Engineer: The target is DNA polymerase V from Acidobacteriaceae, possibly a single domain of it: METPLDLTEFLIENKAATFLMRVEGDSMKDAGIHDGDLLVVDRSAKPVNGSVVVVAVNGEYTVKRLRRGPDCVWLDPANPRYQPLRVSVGEDLHVFGVVKHAIHTMR

The starting design is a 76-residue minibinder: SLRRPHTRIVSVFVLVRAGGVTYTLRLPAAALRGEPVRRPRRPIRRPPPEAVAAARRFIRARGLNPDDAEVVSARR

This is the structural model for those sequences.
């Protein structure tokens, strides 16, 4: 490839639906998302089993891995010190968007 | 008992184009809920009027609160 890499075009599939989001906390560290990271979040992407998502829980937007169960959805942390959250059939699950990239600034 | 906070969104960045200039705007996470939020104690700089207008259209179309936006960069 002889064309210079345009990071915006590389990282962002749908600019109109993509948000850059700063996070705090360590509950997703085993998914490669660390305290202070910048997430590329796409609202046009359809969440599927295994997607990392930004989701509303108790009025706060948090980051979880979505896991489909037979009659529920699990919102899993990626850190054994934290517990999954179960969302039953009939409960509202408000997914803001799908996390496409995590950008970690070294030191 | 105490619970450890899960990884949470603390701020949101959006890109807005107005008058041939691309602005990077920062909003607090509360803007995702559409709630009034405390403004940053010291904004980096005031956005120009055309950037504010473009930001309001973009932010409102996505359900965010434009009143808390702060310009953090601008480029042609």
């Amino acid at each position: 490839m002889e064309t210079p890499l345009d990071l915006t075009e590389f990282l962002i599939e749908n600019k109109a639906a993509t948000f850059l989001m700063r996070v705090e906390g360590d509950s997703m560290k085993d998914a490669g998302i660390h305290d202070g990271d910048l997430l590329v979040v796409d609202r046009s992407a359809k969440p599927v089993n295994g997607s990392v998502v930004v989701v509303a829980v108790n009025g706060e937007y948090t980051v979880k891995r979505l896991r489909r169960g037979p009659d529920c959805v699990w919102l899993d942390p990626a850190n054994p010190r934290y517990q999954p959250l179960r969302v039953s059939v009939g409960e509202d699950l408000h997914v803001f968007g799908v996390v496409k990239h995590a950008i970690h600034t070294m030191r | 008992s105490l619970r450890r906070p899960h990884t949470r969104i603390v701020s949101v960045f959006v890109l807005v184009r107005a008058g041939g200039v691309t602005y990077t705007l920062r909003l607090p996470a509360a803007a995702l809920r559409g709630e009034p939020v405390r403004r940053p104690r010291r904004p980096i700089r005031r956005p120009p009027p055309e950037a504010v207008a473009a930001a309001r259209r973009f932010i409102r179309a996505r359900g965010l609160n434009p009143d808390d936006a702060e310009v953090v960069s601008a480029r042609r």

Where do they meet?

Analyst: The complexes are computed models, so every contact and binding outcome is a prediction rather than a measurement. The binder's first strand, R8 to V14, makes backbone hydrogen bonds with target L20, R22, E24 and Y61. The preceding loop reaches target S27, K64 and Y82. Binder L32, in the first helix, rests against target M21, Y61 and F96, and binder R62, in the second, against target A16 and F19.

Engineer: What does the binder edit P5→V do?

Analyst: It is predicted to be roughly neutral. This loop position keeps its backbone hydrogen bond to target Y82 and adds one to target D26, while binder R3 gains a salt bridge with target E24. The additions bring no clear benefit, and the starting design remains the running best.

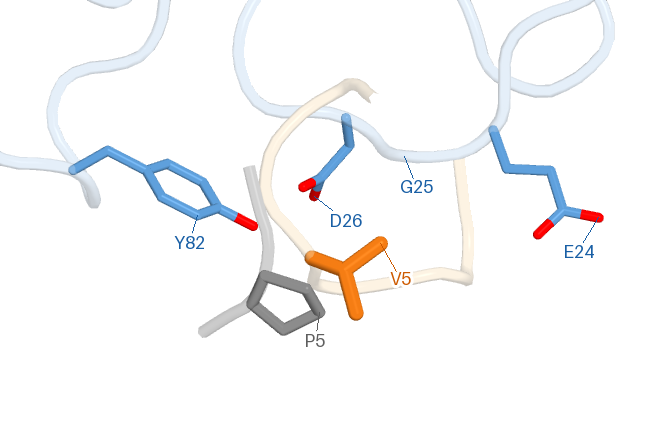
P5→V near target E24, D26 and Y82, with the old side chain gray, the new one orange and target residues blue. Here and below, any dashes link polar atoms that lie close in one sampled model; the text counts only contacts that most of the models share.

Engineer: And I9→V + L27→F?

Analyst: This step is predicted to improve binding and becomes the running best. The smaller valine keeps contact with target M21 and Y61 but loses target V54. Position 27, in the binder's second strand, has no lasting target contact before or after. The contacts don't explain the gain, and neither edit can be credited alone.

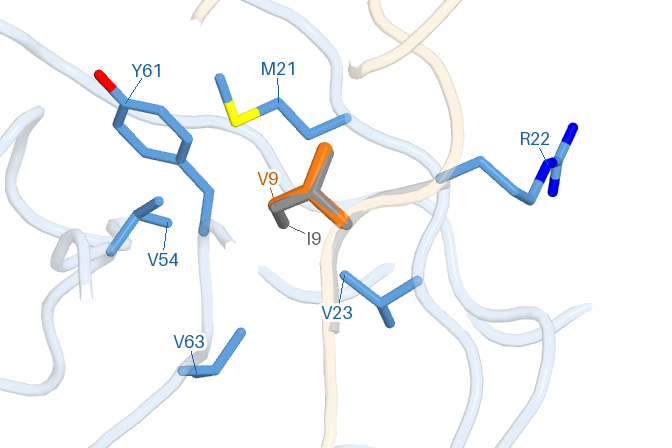
I9→V beside target M21, V54 and Y61.

Engineer: How about V10→F + F13→Q?

Analyst: The pair is predicted to be deleterious and is dropped. Position 10 still touches target R22, V23 and E24. Glutamine at 13 keeps the backbone bond but gives up the ring's packing against target L20 and L38. Losing that hydrophobic cover may be the cost, though the edits aren't separated.

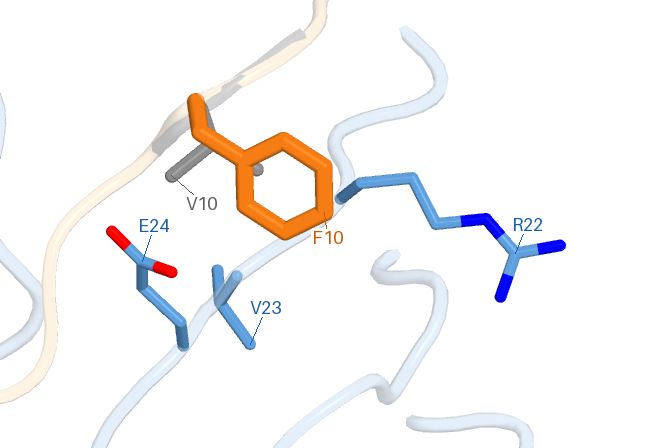
V10→F beside target R22, V23 and E24.

Engineer: What comes of L15→I?

Analyst: The prediction is about neutral, so the running best stands. Leucine, on the first strand, only grazes target K15, while isoleucine lies against target L20 to no evident advantage.

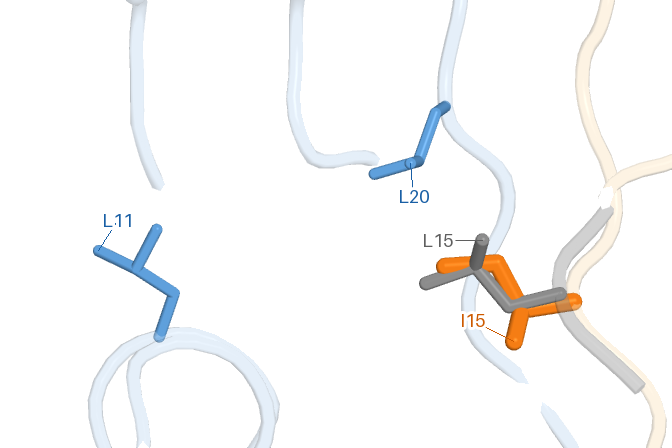
L15→I with target L11 and L20.

Engineer: And P47→L?

Analyst: It is predicted to be beneficial and is carried forward. Neither residue at this loop position steadily touches the target. Elsewhere, binder V9 gains target V54, and binder R62 gains target F19 and a hydrogen bond to the backbone of target K15. Binder V14 and L64 lose their packing against target F19. Removing the rigid proline may let the fold settle differently.

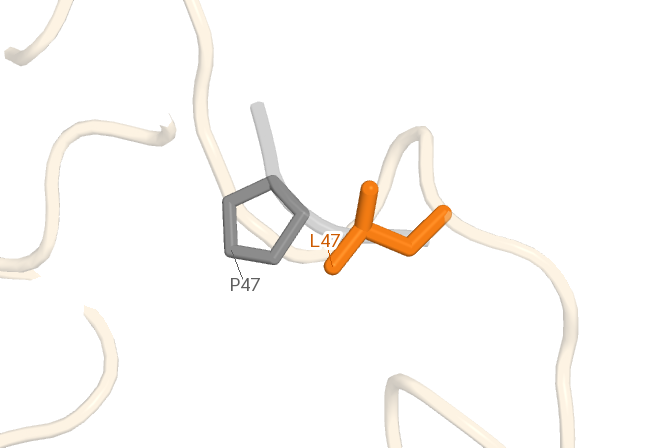
P47→L, with the old binder laid onto the new pose and no target residue near enough to draw.

Engineer: What about V9→I + L32→F?

Analyst: Together they are predicted to impair binding, so neither is kept. Isoleucine has the same partners as valine. Phenylalanine holds target Y61 and F96 but trades target F19 for M21. Both edits add bulk against one hydrophobic patch, which may be short of room.

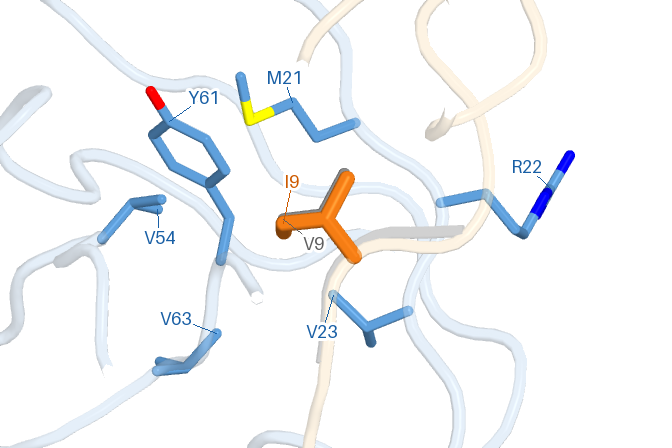
V9→I among target M21, V54 and Y61.

Engineer: How does F13→D + A61→W fare?

Analyst: It is predicted to be deleterious. Aspartate touches target L20 but loses the ring's contacts with target R22 and L38. Tryptophan, in the second helix, leans on target A16, which alanine hardly reaches. A charge beside leucines may be costly, as may binder R26 approaching the likewise positive target R22.

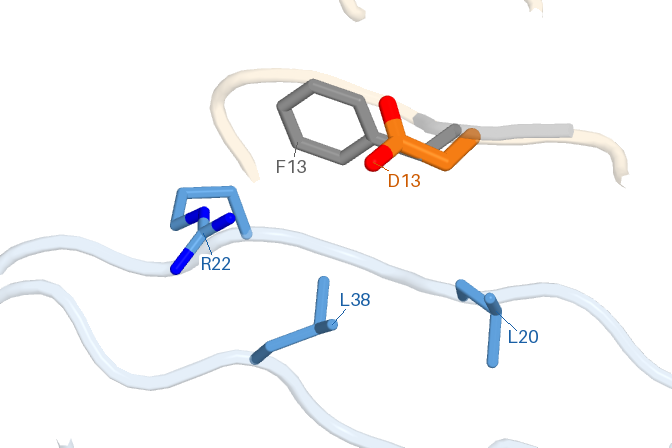
F13→D near target L20, R22 and L38.

Engineer: What does L15→I do now that binder L47 is in place?

Analyst: Again it is predicted to be essentially neutral, and it isn't adopted. Both isomers offer target L20 a similar hydrophobic surface.

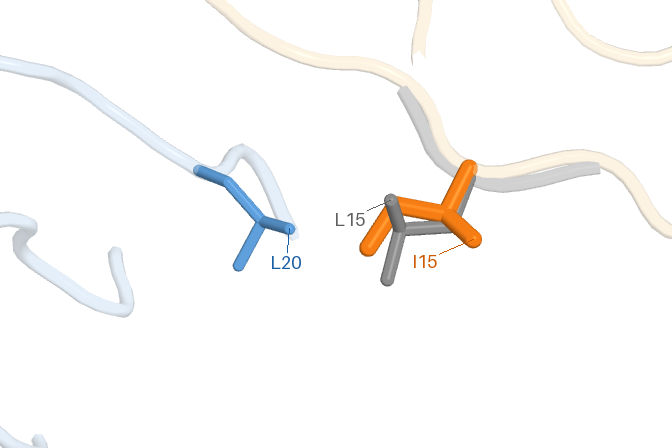
L15→I next to target L20.

Engineer: And F13→M + L32→K?

Analyst: That step is predicted to impair binding severely. Methionine still supplies nonpolar contact, with target L20 and L38. Lysine leaves target F19, Y61 and F96 for target E60, and binder V9 loses target V54. A charged side chain abandoning the aromatic patch is the likelier cause, though it isn't isolated.

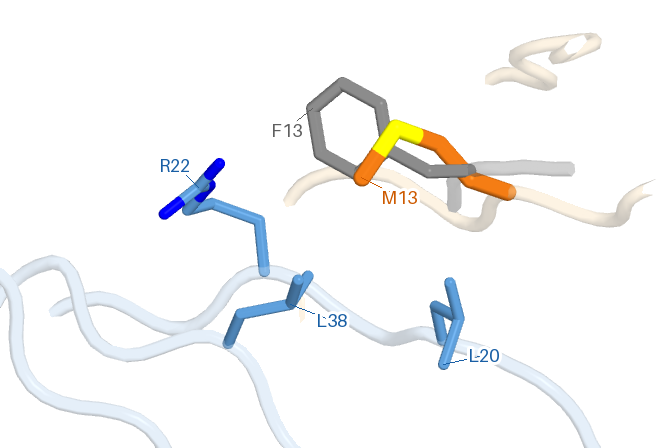
F13→M with target L20, R22 and L38.

Engineer: What happens with L15→I + R46→E?

Analyst: Binding is predicted to improve, and both edits join the running best. Position 15 stays against target L20, and loop position 46 has no stable target contact either way. Since L15→I alone is neutral on the same design, R46→E appears to make the difference, at least alongside isoleucine. Reversing a charge might ease repulsion within this arginine-rich binder, but the contacts give no explanation.

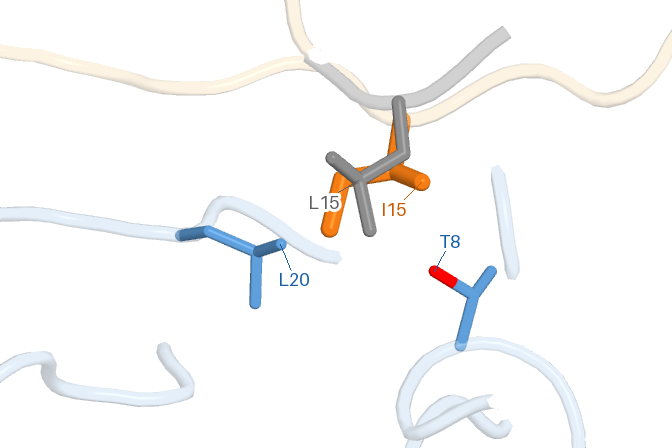
L15→I with target T8 and L20.

Engineer: How about R3→Y + L32→W?

Analyst: It is predicted to be strongly deleterious, and the binder can no longer be placed reliably. In the running best, binder R3 has no regular partner, whereas L32 nestles among target F19, M21, Y61 and F96. That casts suspicion on the bulky tryptophan.

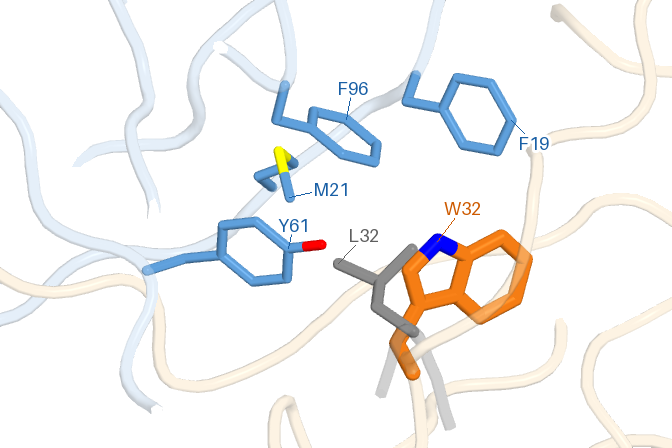
L32→W with target F19, M21, Y61 and F96.

Engineer: And R4→E + L32→F?

Analyst: The pair is predicted to impair binding greatly. In the loop, glutamate turns repulsion from target R81 into a salt bridge, but turns the salt bridge with target D26 into repulsion. Phenylalanine packs against only target F19 from leucine's patch, with a backbone hydrogen bond to target Y61. The whole binder shifts, and either edit could contribute.

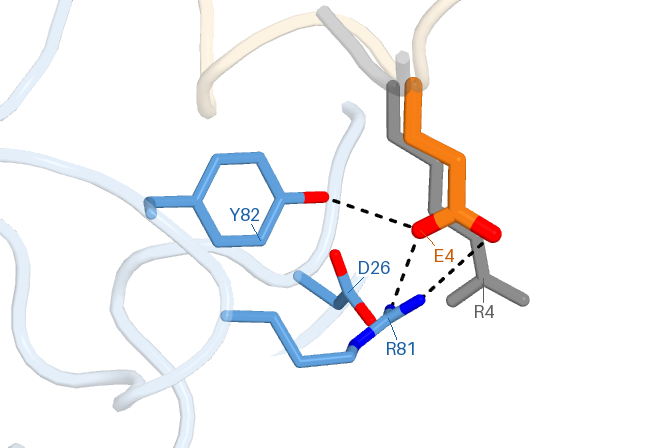
R4→E near target D26, R81 and Y82.

Engineer: What does H6→F + I15→Y give?

Analyst: It is predicted to be deleterious. Phenylalanine picks up target T62 and L85 but loses target S27 and cannot make histidine's hydrogen bond to target K64. Tyrosine still meets target L20. The lost polar bond or the extra bulk at 15 could be responsible.

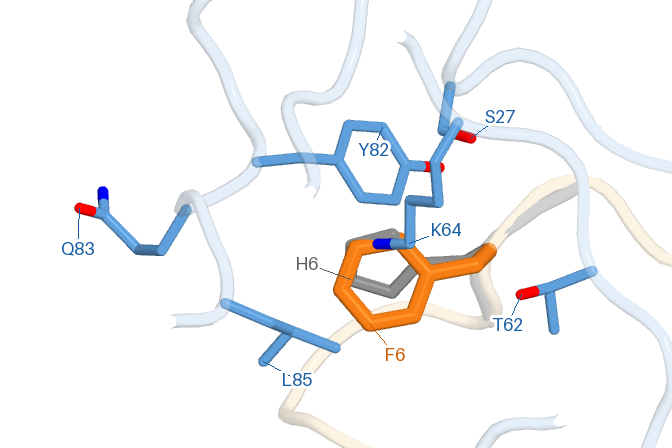
H6→F among target S27, T62, K64, Y82 and L85.

Engineer: What about L64→V?

Analyst: This edit is predicted to impair binding. The loop leucine just brushes target F19, and the shorter valine makes no consistent contact. So faint a contact may not explain the whole effect.

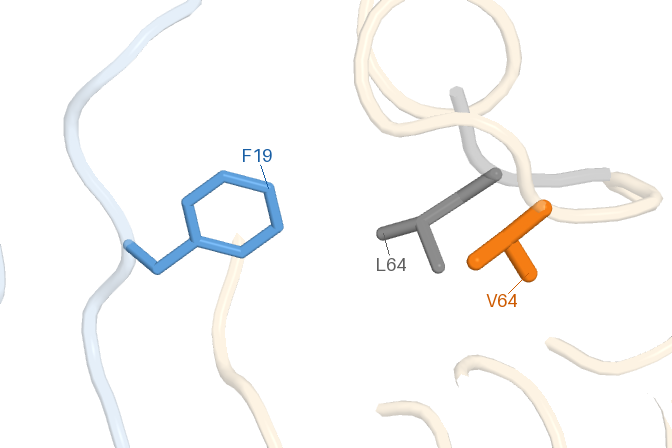
L64→V near target F19.

Engineer: And L32→W by itself?

Analyst: It is predicted to be strongly deleterious. Again no dependable placement emerges, so tryptophan does this without any edit at binder R3. It is probably too large for leucine's place among target F19, M21, Y61 and F96.

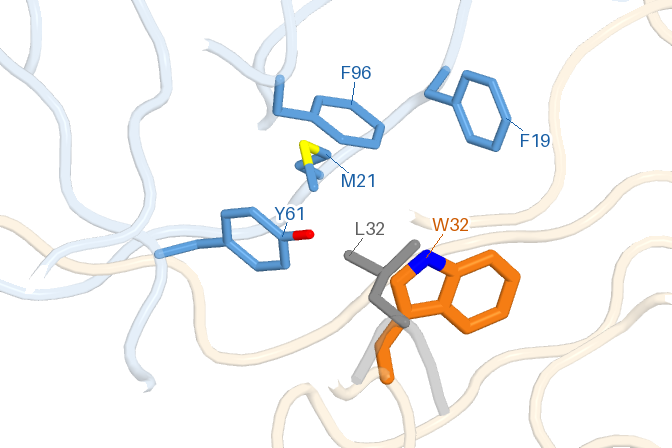
L32→W beside target F19, M21, Y61 and F96.

Engineer: How does I15→L + L32→Q turn out?

Analyst: A large impairment of binding is predicted. Position 15 keeps target L20, but glutamine retains only target Y61 from the hydrophobic patch. Leucine and isoleucine behave alike at 15 in earlier steps, which points to the polar glutamine as the likely problem.

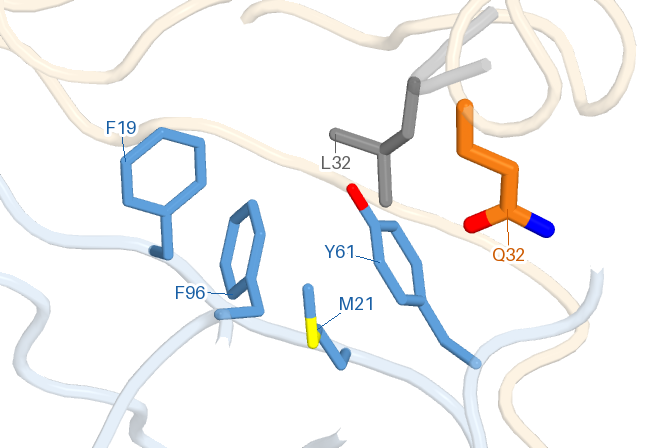
L32→Q with target F19, M21, Y61 and F96.

Engineer: What about V9→S + F13→Y?

Analyst: This step is predicted to be highly deleterious, with a binding position too uncertain to read contacts from. Serine removes nonpolar surface that faces target M21, V54 and Y61, and tyrosine adds a hydroxyl to the ring beside target R22 and L38. Their shares can't be separated.

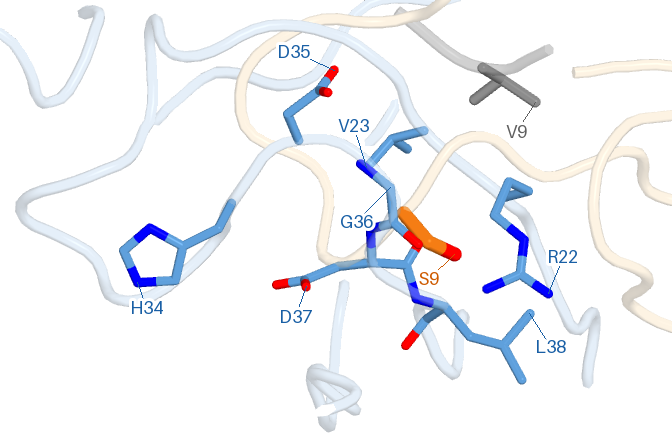
V9→S, with the variant laid onto the earlier design's pose, near target R22, V23, D37 and L38.

Engineer: And V9→L?

Analyst: It is predicted to impair binding. Leucine keeps target M21 and Y61, including the backbone bond, but loses target V54. Valine's compact shape and preference for strands may suit this spot better.

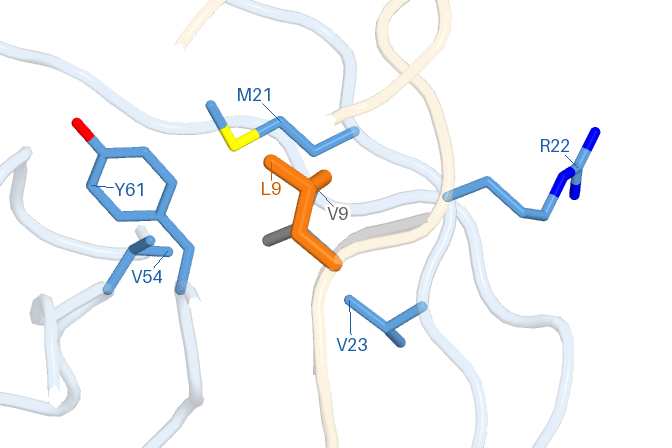
V9→L beside target M21, V54 and Y61.

Engineer: What does R3→K do?

Analyst: It is predicted to be about neutral, leaving the running best unchanged. Both side chains are positive, and neither engages the target steadily.

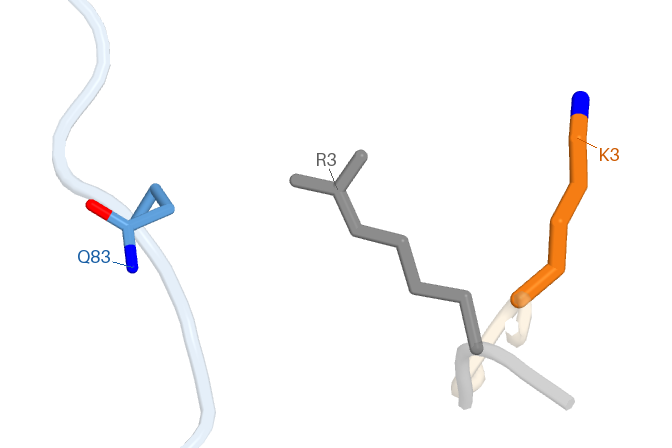
R3→K near target Q83.

Engineer: Which design is best overall?

Analyst: The one carrying I9→V + L15→I + L27→F + R46→E + P47→L, which is predicted to bind far better than the start: SLRRPHTRVVSVFVIVRAGGVTYTLRFPAAALRGEPVRRPRRPIRELPPEAVAAARRFIRARGLNPDDAEVVSARR

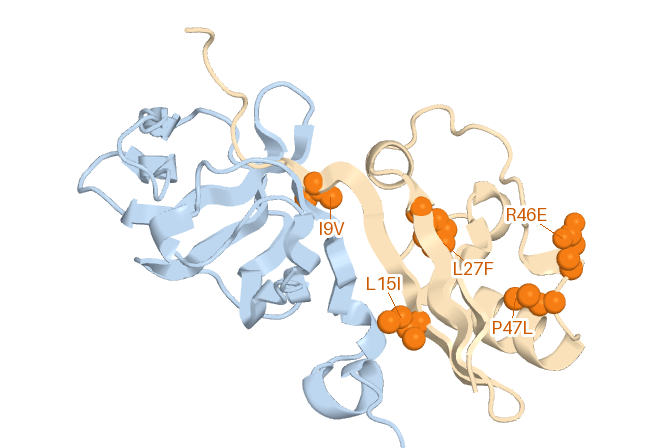
The final complex, with the target pale blue, the binder pale orange and side chains that differ from the start as orange spheres.

Engineer: So what does this target want from a binder?

Analyst: The predictions favor a strand that pairs with the backbone of target L20, R22, E24 and Y61, supported by hydrophobic side chains of fitting size. They favor leucine at binder 32, against target F19, M21, Y61 and F96, and compact valine at binder 9, against target M21, V54 and Y61. Phenylalanine is preferred at binder 13, though it is never edited alone, and either leucine or isoleucine serves at 15.

Polar contacts surround this core. Binder R4 pairs with target D26, binder H6 with target K64, binder T7 with the target loop from G25 to S27, and binder R8 with target E24. Binder R33 and R62 bond to the target backbone. Away from the interface, the predictions also favor binder E46 and L47.

They disfavor aromatic, polar or charged replacements at binder 32, leucine at 9 and valine at 64, and, less certainly, polar residues at 9 or 13.